Designing a nanobody against a bacterial globin

Target, a bacterial globin: MLTPRDLFLDSLERCAADEGFLPTFYRRFLASSREVRDKFRHTDFEQQNEMLLNSLRLVAAATAGAQRGLSELKERAKTHDRHHLNIRPQLYEFWRVAIVLTASEFDPLWSDTTEDAWNRILGTVIDHMVRHY

Starting nanobody: QVQLVESGGGLVQPGGSLRLSCAASGIDISKQNMGWYRQAPGKQRELVARSLPHGSTYYADSVKGRFTISRDNDKSTVYLQMNSLKPEDTAVYYCNIRTFNEERGKSEDSWGQGTQVTVSS

A model of the two together, with the target as the first chain:
């Protein structure tokens, strides 16, 4: 029986096999609010694609206690807190909706079970980020 | 309100062909995740083919090379061309639209009533 982490990672790799996955996500996320656009106006998302994918892989591992995943999650919380990038907690919902919708469009095996796994993994990550804001 | 109506099912001999149609109303299908599922007696419903919003298609291993999904957005219709049919393909075939509810952050499925395909050995 696959865990939510396994379902999420399998789905992420199916999505990432299509080069359009992350660009579609970024476009959708930037369109979600003016505050998001302002925060990311100078970001070169093409250079950031592989970093985002690797961060997602590592933070999913953190839900199972893997040390490298926990270290990545701690680093993301620090860089996104009010003293650095200042990513306000409400922006994470825009992020979650954008990436889950995009994954649902790029994962041919998307199901209620896959969607639940994405929401559980991302919810854990977002909860951590919000707590350390 | 989304409504899906399948047609084109019937009785065929092994090796035969059928073309299923799914007429959609109440929604613009051009950017929707559309699929065909099937359910044989006593079995669980299974995914057969999917047409993704960005143009990619997916096929279950058991039908690859024999079935082709396509869509005509102007007619709000999705098709499943089924060739080289086998007795194992006997099932009720269902059309599916999967939409995303942004307020709930969740996908929602709409289903047709189904069309029977019977392949007699």
């Amino acid at each position: 029986m696959l865990t939510p982490r396994d379902l999420f990672l399998d789905s992420l790799e199916r999505c990432a096999a299509d080069e359009g996955f992350l660009p579609t996500f970024y476009r959708r996320f930037l369109a979600s609010s003016r505050e998001v656009r302002d925060k990311f106006r100078h970001t070169d998302f093409e250079q950031q694609n592989e970093m985002l994918l690797n961060s997602l892989r590592l933070v999913a591992a953190a839900t199972a206690g893997a040390q490298r995943g926990l270290s990545e999650l701690k680093e993301r919380a620090k860089t996104h807190d009010r003293h650095h990038l200042n990513i306000r907690p409400q922006l994470y919902e825009f992020w979650r909706v954008a990436i889950v919708l995009t994954a649902s469009e790029f994962d041919p095996l998307w199901s209620d079970t896959t969607e639940d796994a994405w929401n559980r993994i991302l919810g854990t990550v977002i909860d951590h980020m919000v707590r350390h804001y | 309100q989304v409504q899906l109506v399948e047609s084109g099912g019937g009785l065929v001999q092994p090796g035969g062909s059928l073309r299923l149609s799914c007429a959609a109303s109440g929604i613009d299908i051009s950017k929707q995740n559309m699929g065909w599922y099937r359910q044989a007696p006593g079995k669980q419903r299974e995914l057969v083919a999917r047409s993704l919003p960005h143009g990619s298609t997916y096929y279950a291993d058991s039908v690859k090379g024999r079935f082709t999904i396509s869509r005509d957005n102007d007619k709000s219709t999705v098709y499943l061309q089924m060739n080289s049919l086998k007795p194992e393909d006997t099932a009720v075939y269902y059309c599916n639209i999967r939409t995303f509810n942004e307020e709930r952050g969740k996908s929602e499925d709409s289903w047709g009533q189904g069309t029977q395909v019977t392949v007699s050995s």

The site combines a helical surface, including target Val100, Leu101, Glu105 and Glu115, with a loop bearing Pro108, Leu109 and Trp110. The nanobody reaches it mainly through two binding loops, CDR2 and CDR3. Numbering runs sequentially along each chain, and residues belong to the binder unless assigned to the target. All structures and outcomes here are computed, and no binding has been measured. Each design modifies the working design, the best so far, beginning with the starting nanobody.

The first design makes L52R and E102I. Leu52 in CDR2 rests on target Pro108, while Glu102 in CDR3 grazes target Leu101. The pair likely disfavors complex formation strongly, and no reliable pose emerges. A long, charged arginine may suit the proline surface poorly.

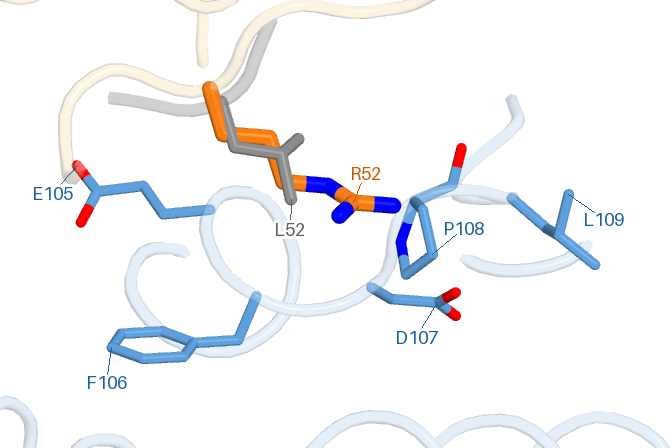
L52R overlaid near target Phe106 and Pro108, with the old side chain gray, the new one orange and target residues blue. Throughout, dashed lines are the polar contacts of just the one model drawn; the description keeps to bonds found in a majority of the models.

Next come H54L, S107N and D109G. His54 lies against target Phe106, Ser107 hydrogen-bonds to target Trp110 and Glu115, and Asp109 sits near the like-charged target Asp112. This binder is predicted to fall far short of the working design. Its placement is uncertain, but disrupting the serine's bonds could outweigh any relief from repulsion.

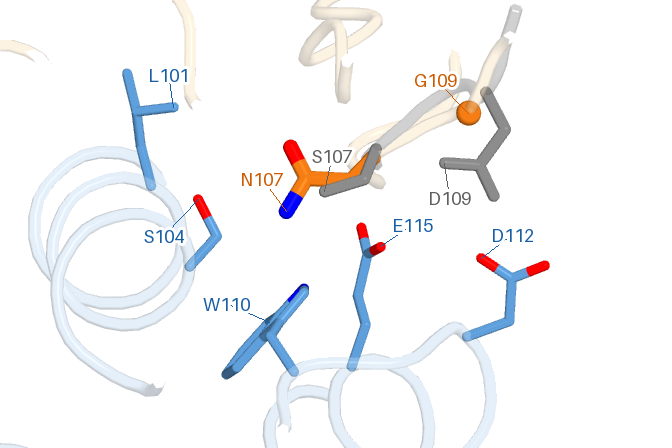
S107N and D109G beside target Trp110, Asp112 and Glu115.

H54T shortens the residue on target Phe106, while E108Y alters a CDR3 position with no steady contact. Predicted binding is much looser. With no dependable pose, the contacts cannot say which change is responsible.

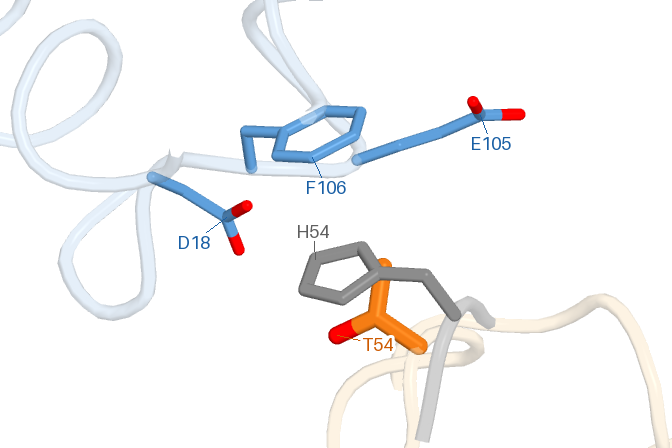
H54T near target Asp18, Glu105 and Phe106.

Another design pairs H54T, again at target Phe106, with Q32K, where the CDR1 glutamine makes no lasting contact. Together they are a predicted setback, and the pose is unresolved. Losing the histidine ring may matter in this setting.

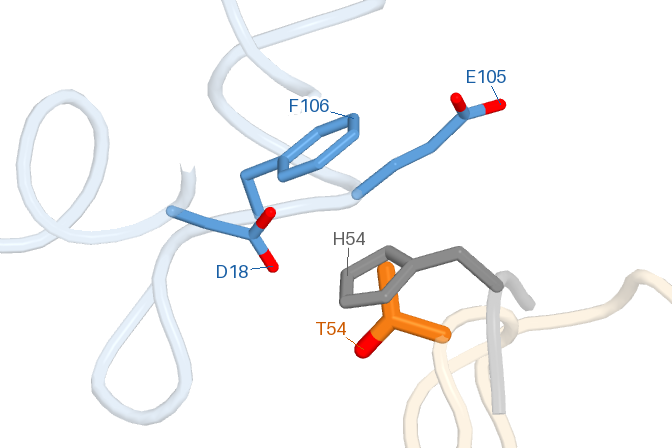
H54T with target Glu105 and Phe106.

Y58L, E102Y and D109E follow. Tyr58 covers target Pro108 and Leu109, Glu102 brushes target Leu101, and Asp109 neighbors target Asp112. The set likely hinders complex formation severely, leaving no credible pose. Leucine lacks the flat face that stacks well on proline, and glutamate preserves the charge conflict.

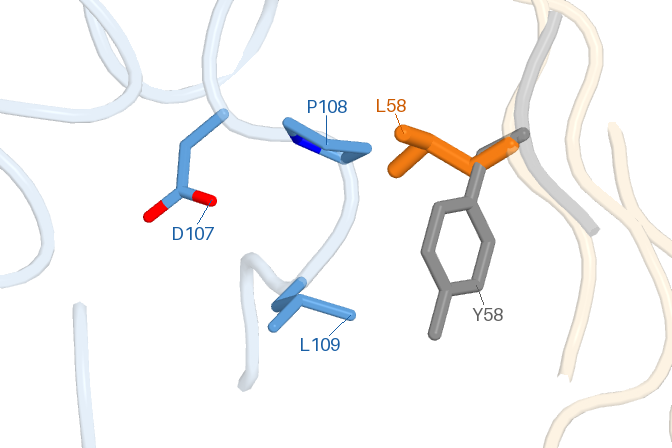
Y58L overlaid beside target Pro108 and Leu109.

F100Y adds a hydroxyl to the CDR3 ring lying on target Val100 and Leu101, and E102Q neutralizes the glutamate at the edge of that patch. The resulting binder is predicted to underperform the working design. No pose is trustworthy, though a hydroxyl could be costly to bury among nonpolar side chains.

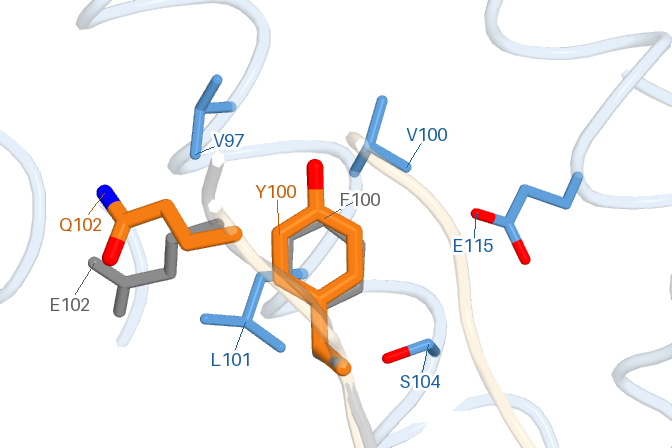
F100Y and E102Q near target Val97, Val100 and Leu101.

The next design combines K31R, G105V and K106R. Lys31 has no steady partner, Gly105 skims target Glu115 and Asn119, and Lys106 just reaches target Glu115. Predicted binding is tighter, and this becomes the working design. Val105 nestles against target Val97 and Val100, its backbone hydrogen-bonding to target Asn119, while Arg106 forms salt bridges with target Glu115 and Asp116. Arg31 only grazes target Glu105, and Leu52 leaves target Pro108. The gain plausibly comes from covering nonpolar surface and pairing with the acids beside it.

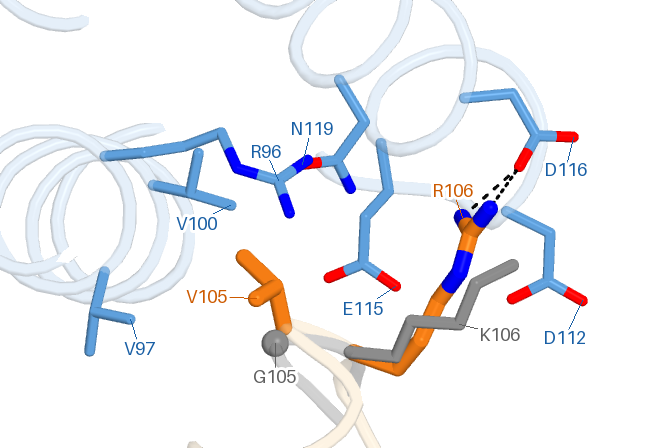
G105V and K106R with target Val97, Val100, Glu115, Asp116 and Asn119.

L52K and S107R put positive charges in place of the leucine, now on target Phe106, and the serine bonded to target Trp110 and Glu115. The pair is a large predicted setback, with no settled pose. Despite the nearby acids, arginine may be too large for the serine's place.

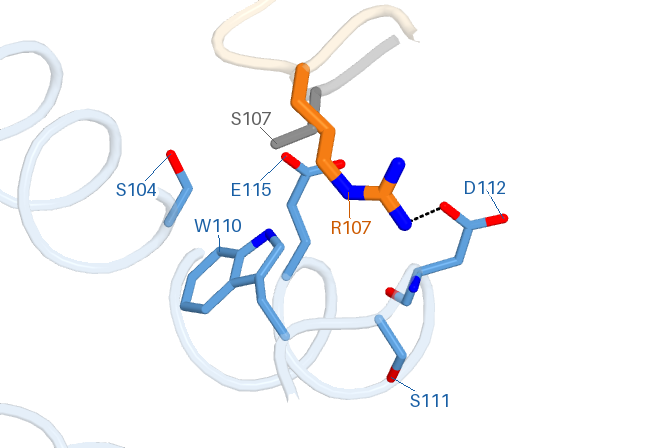
S107R among target Trp110, Asp112 and Glu115.

S56H replaces a CDR2 serine that hydrogen-bonds to target Asp18, and V105D replaces the valine on target Val97 and Val100. These changes likely disfavor association strongly, and no convincing pose remains. Aspartate would bring a charge onto nonpolar surface, which usually carries a penalty for shedding water.

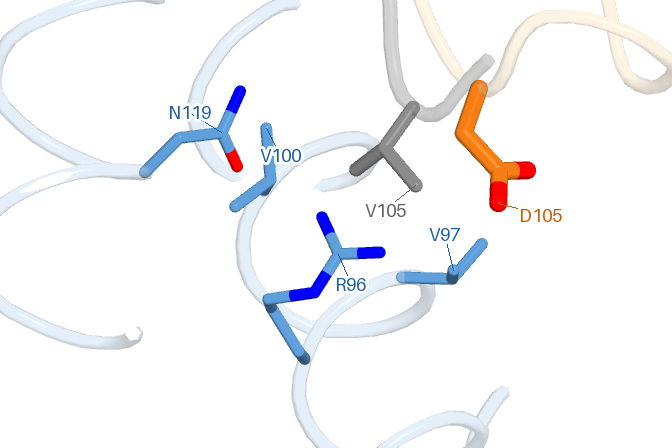
V105D near target Val97, Val100 and Asn119.

N33S shortens a CDR1 residue bonded to the backbone of target Ser104, while Y58Q removes the ring from target Pro108 and Leu109. This binder is predicted to outperform the working design and takes its place. The pose shifts: Ser33 hydrogen-bonds to target Arg28 and Glu105, and both Gln58 and Arg50 bond to the backbone of that glutamate. His54 moves from target Phe106 to target Arg27. The new polar network may repay the lost packing.

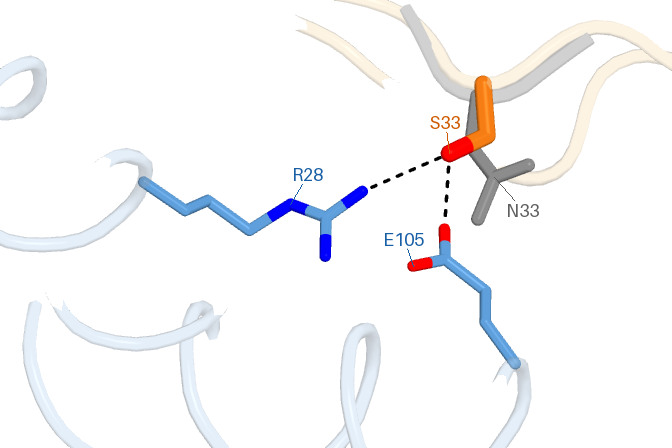
N33S superposed beside target Arg28 and Glu105.

P53R and R98S come next. In this pose Pro53 rests on target Arg28, while Arg98 lies against target Leu101 and hydrogen-bonds to target Ser104. Modelled binding is far weaker, with no reliable placement. Arg53 could be repelled by the target's arginine, and Ser98 is probably too short to keep the old contacts.

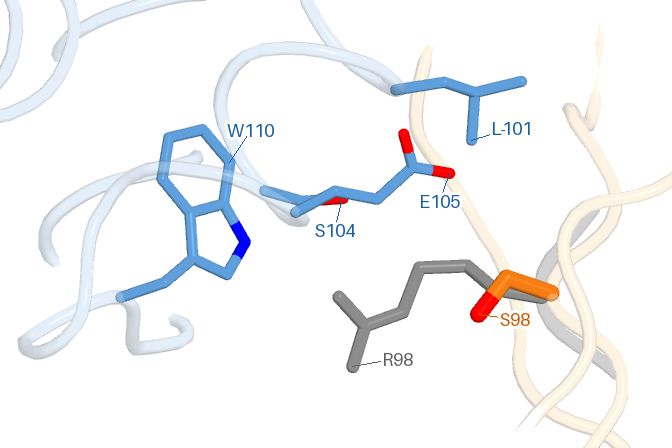
R98S overlaid near target Leu101, Ser104 and Trp110.

The following design makes L52I, E102S and R106T. Leu52 touches target Glu105 and Phe106, Glu102 lies on target Val97 near the like-charged target Glu93, and Arg106 pairs with target Asp112, Glu115 and Asp116. The combination is a predicted setback. In a shifted pose, Ile52 keeps target Phe106, Ser102 meets target Ser32, and Thr106 merely brushes target Val97. The lost salt bridges are a plausible cause, along with Phe100 leaving target Val100.

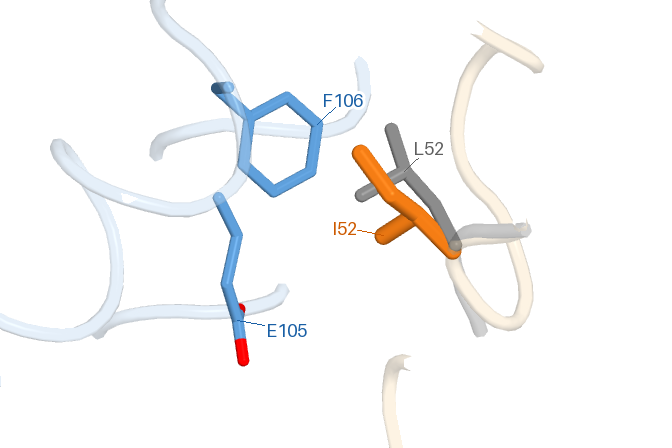
L52I superposed beside target Glu105 and Phe106.

P53D places an acid where proline meets target Arg28, and S107F replaces the serine bonded to target Glu115. The pair likely impairs complex formation greatly, and the pose is undetermined. Phenylalanine adds bulk and cannot supply the hydroxyl's hydrogen bond, while losing proline may loosen CDR2.

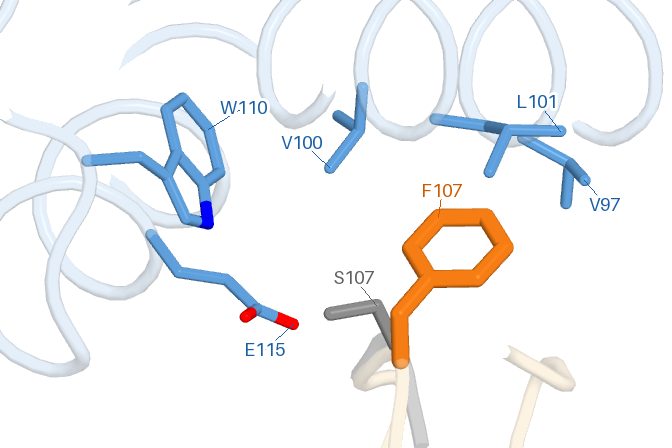
S107F near target Val100, Trp110 and Glu115.

R50Q alters the arginine bonded to the backbone of target Glu105, and F100K the ring spanning target Val97, Val100 and Leu101. This binder is predicted to trail the working design by far and has no dependable pose. Like tyrosine before it, lysine may be too polar for this patch.

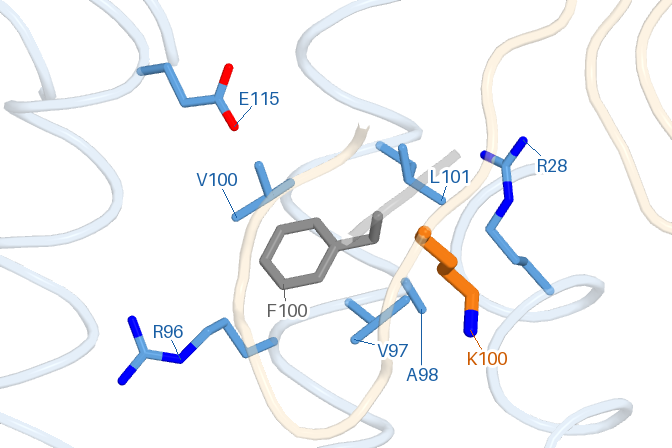
F100K overlaid near target Val97, Val100 and Leu101.

L52N and H54T both affect CDR2, where Leu52 contacts target Glu105 and Phe106 and His54 lies on target Arg27. Binding is predicted to tighten, making this the working design. Asn52 stays against target Glu105, and Thr54 lightly touches target Thr24, Arg27, Arg28 and Glu105. Ser33 and Arg50 lose hydrogen bonds, but Leu47, Ser56 and Arg98 gain packing on target Pro108, Phe106 and Trp110, respectively. H54T appeared in two earlier setbacks, so its effect may depend on the pose and accompanying changes.

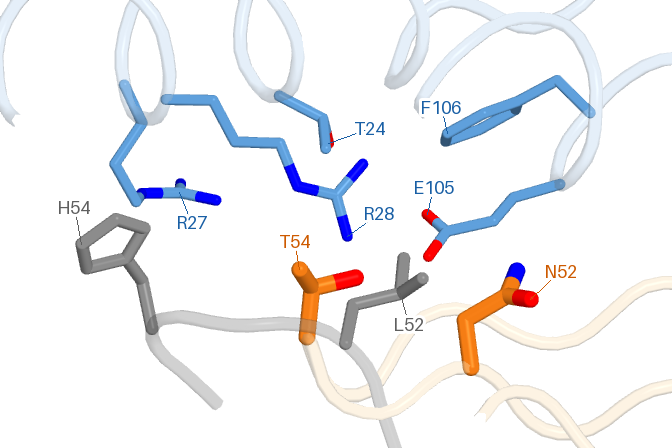
L52N and H54T near target Arg27, Arg28, Glu105 and Phe106.

V105M and R106H return to CDR3. Val105 fits against target Arg96, Val97, Val100 and Asn119, and Arg106 bridges to target Glu115 and Asp116. The changes are a major predicted setback. Met105 makes only glancing contacts, and His106 hydrogen-bonds to target Asp116 but forms no salt bridge. Phe100 also slips off target Val100. A compact side chain followed by a full positive charge seems the better match.

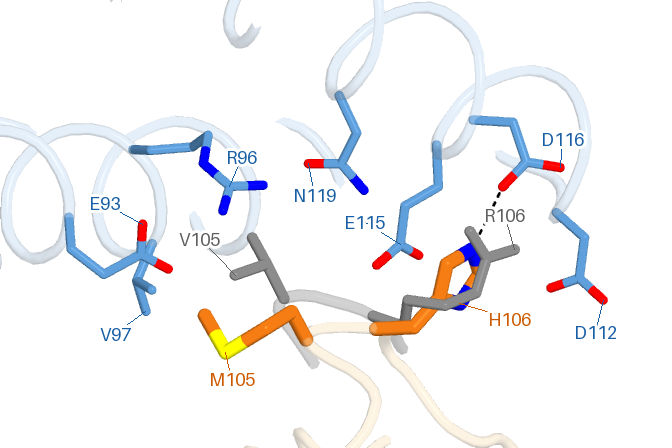
V105M and R106H with target Arg96, Val97, Glu115 and Asp116.

R106Y and S107P replace the arginine paired with target Glu115 and Asp116 and the serine bonded to target Trp110 and Glu115. They likely disfavor complex formation heavily, yielding no credible pose. Tyrosine lacks the charge, and proline has neither a hydroxyl nor a backbone NH to donate.

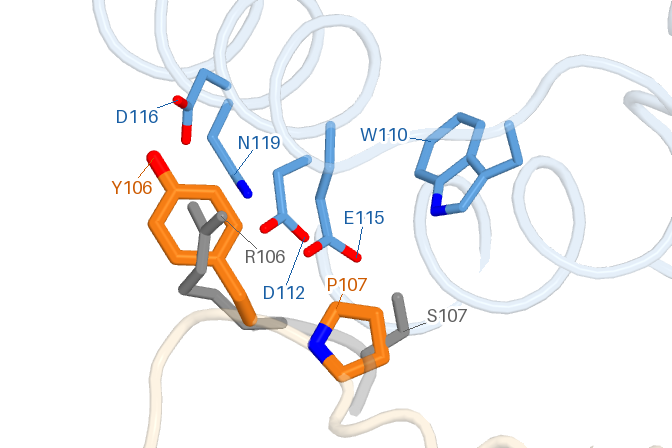
R106Y and S107P overlaid near target Trp110, Glu115 and Asp116.

Q32K is now paired with Q58Y. Gln32 has no steady contact, and Gln58 lies on target Phe106. This binder is predicted to outperform the working design and replaces it. Lys32 still finds no partner, but Tyr58 again covers target Pro108 and Leu109, while Asn52 hydrogen-bonds to target Asp18 and meets target Phe106. The restored ring is the more plausible contributor, although the earlier gain with glutamine suggests that its value depends on the surrounding residues.

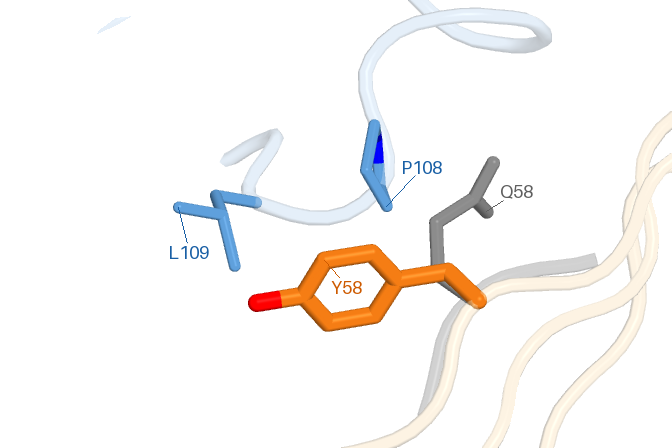
Q58Y superposed beside target Pro108 and Leu109.

This last design is the best overall, with a confidently modelled interface and far better predicted binding than the start. It carries K31R, Q32K, N33S, L52N, H54T, G105V and K106R.

Final nanobody: QVQLVESGGGLVQPGGSLRLSCAASGIDISRKSMGWYRQAPGKQRELVARSNPTGSTYYADSVKGRFTISRDNDKSTVYLQMNSLKPEDTAVYYCNIRTFNEERVRSEDSWGQGTQVTVSS

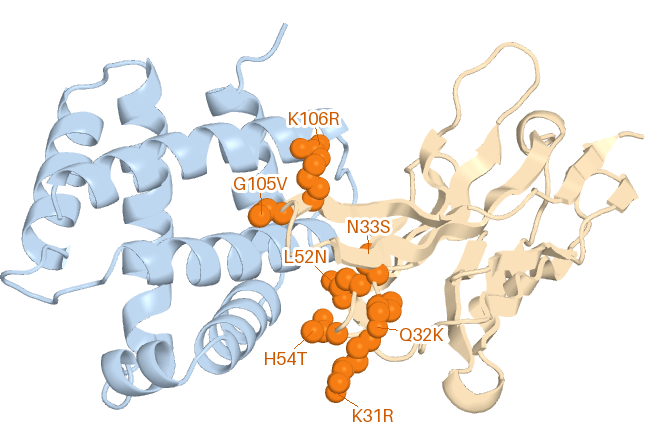
The final complex, with the target pale blue, the binder pale orange and side chains that differ from the start as orange spheres.

Because changes always came in groups, preferences at single positions are inferences. In CDR3, the predictions favor a nonpolar ring at 100 on target Val100 and Leu101, and a compact valine at 105 against target Val97 and Val100. They favor arginine at 106 for target Glu115 and Asp116, a small hydrogen-bonding serine at 107 for target Trp110 and Glu115, and Arg98 reaching target Ser104 and Trp110.

In CDR2, they favor small polar residues at 52 and 56 for target Asp18, Pro53 and Thr54 against target Phe106, and, in this setting, Tyr58 over target Pro108 and Leu109. They argue against charge on the nonpolar patch at 100 or 105, long basic side chains at 52, charged replacements for Pro53, loss of the charge at 106, and bulkier residues or proline at 107.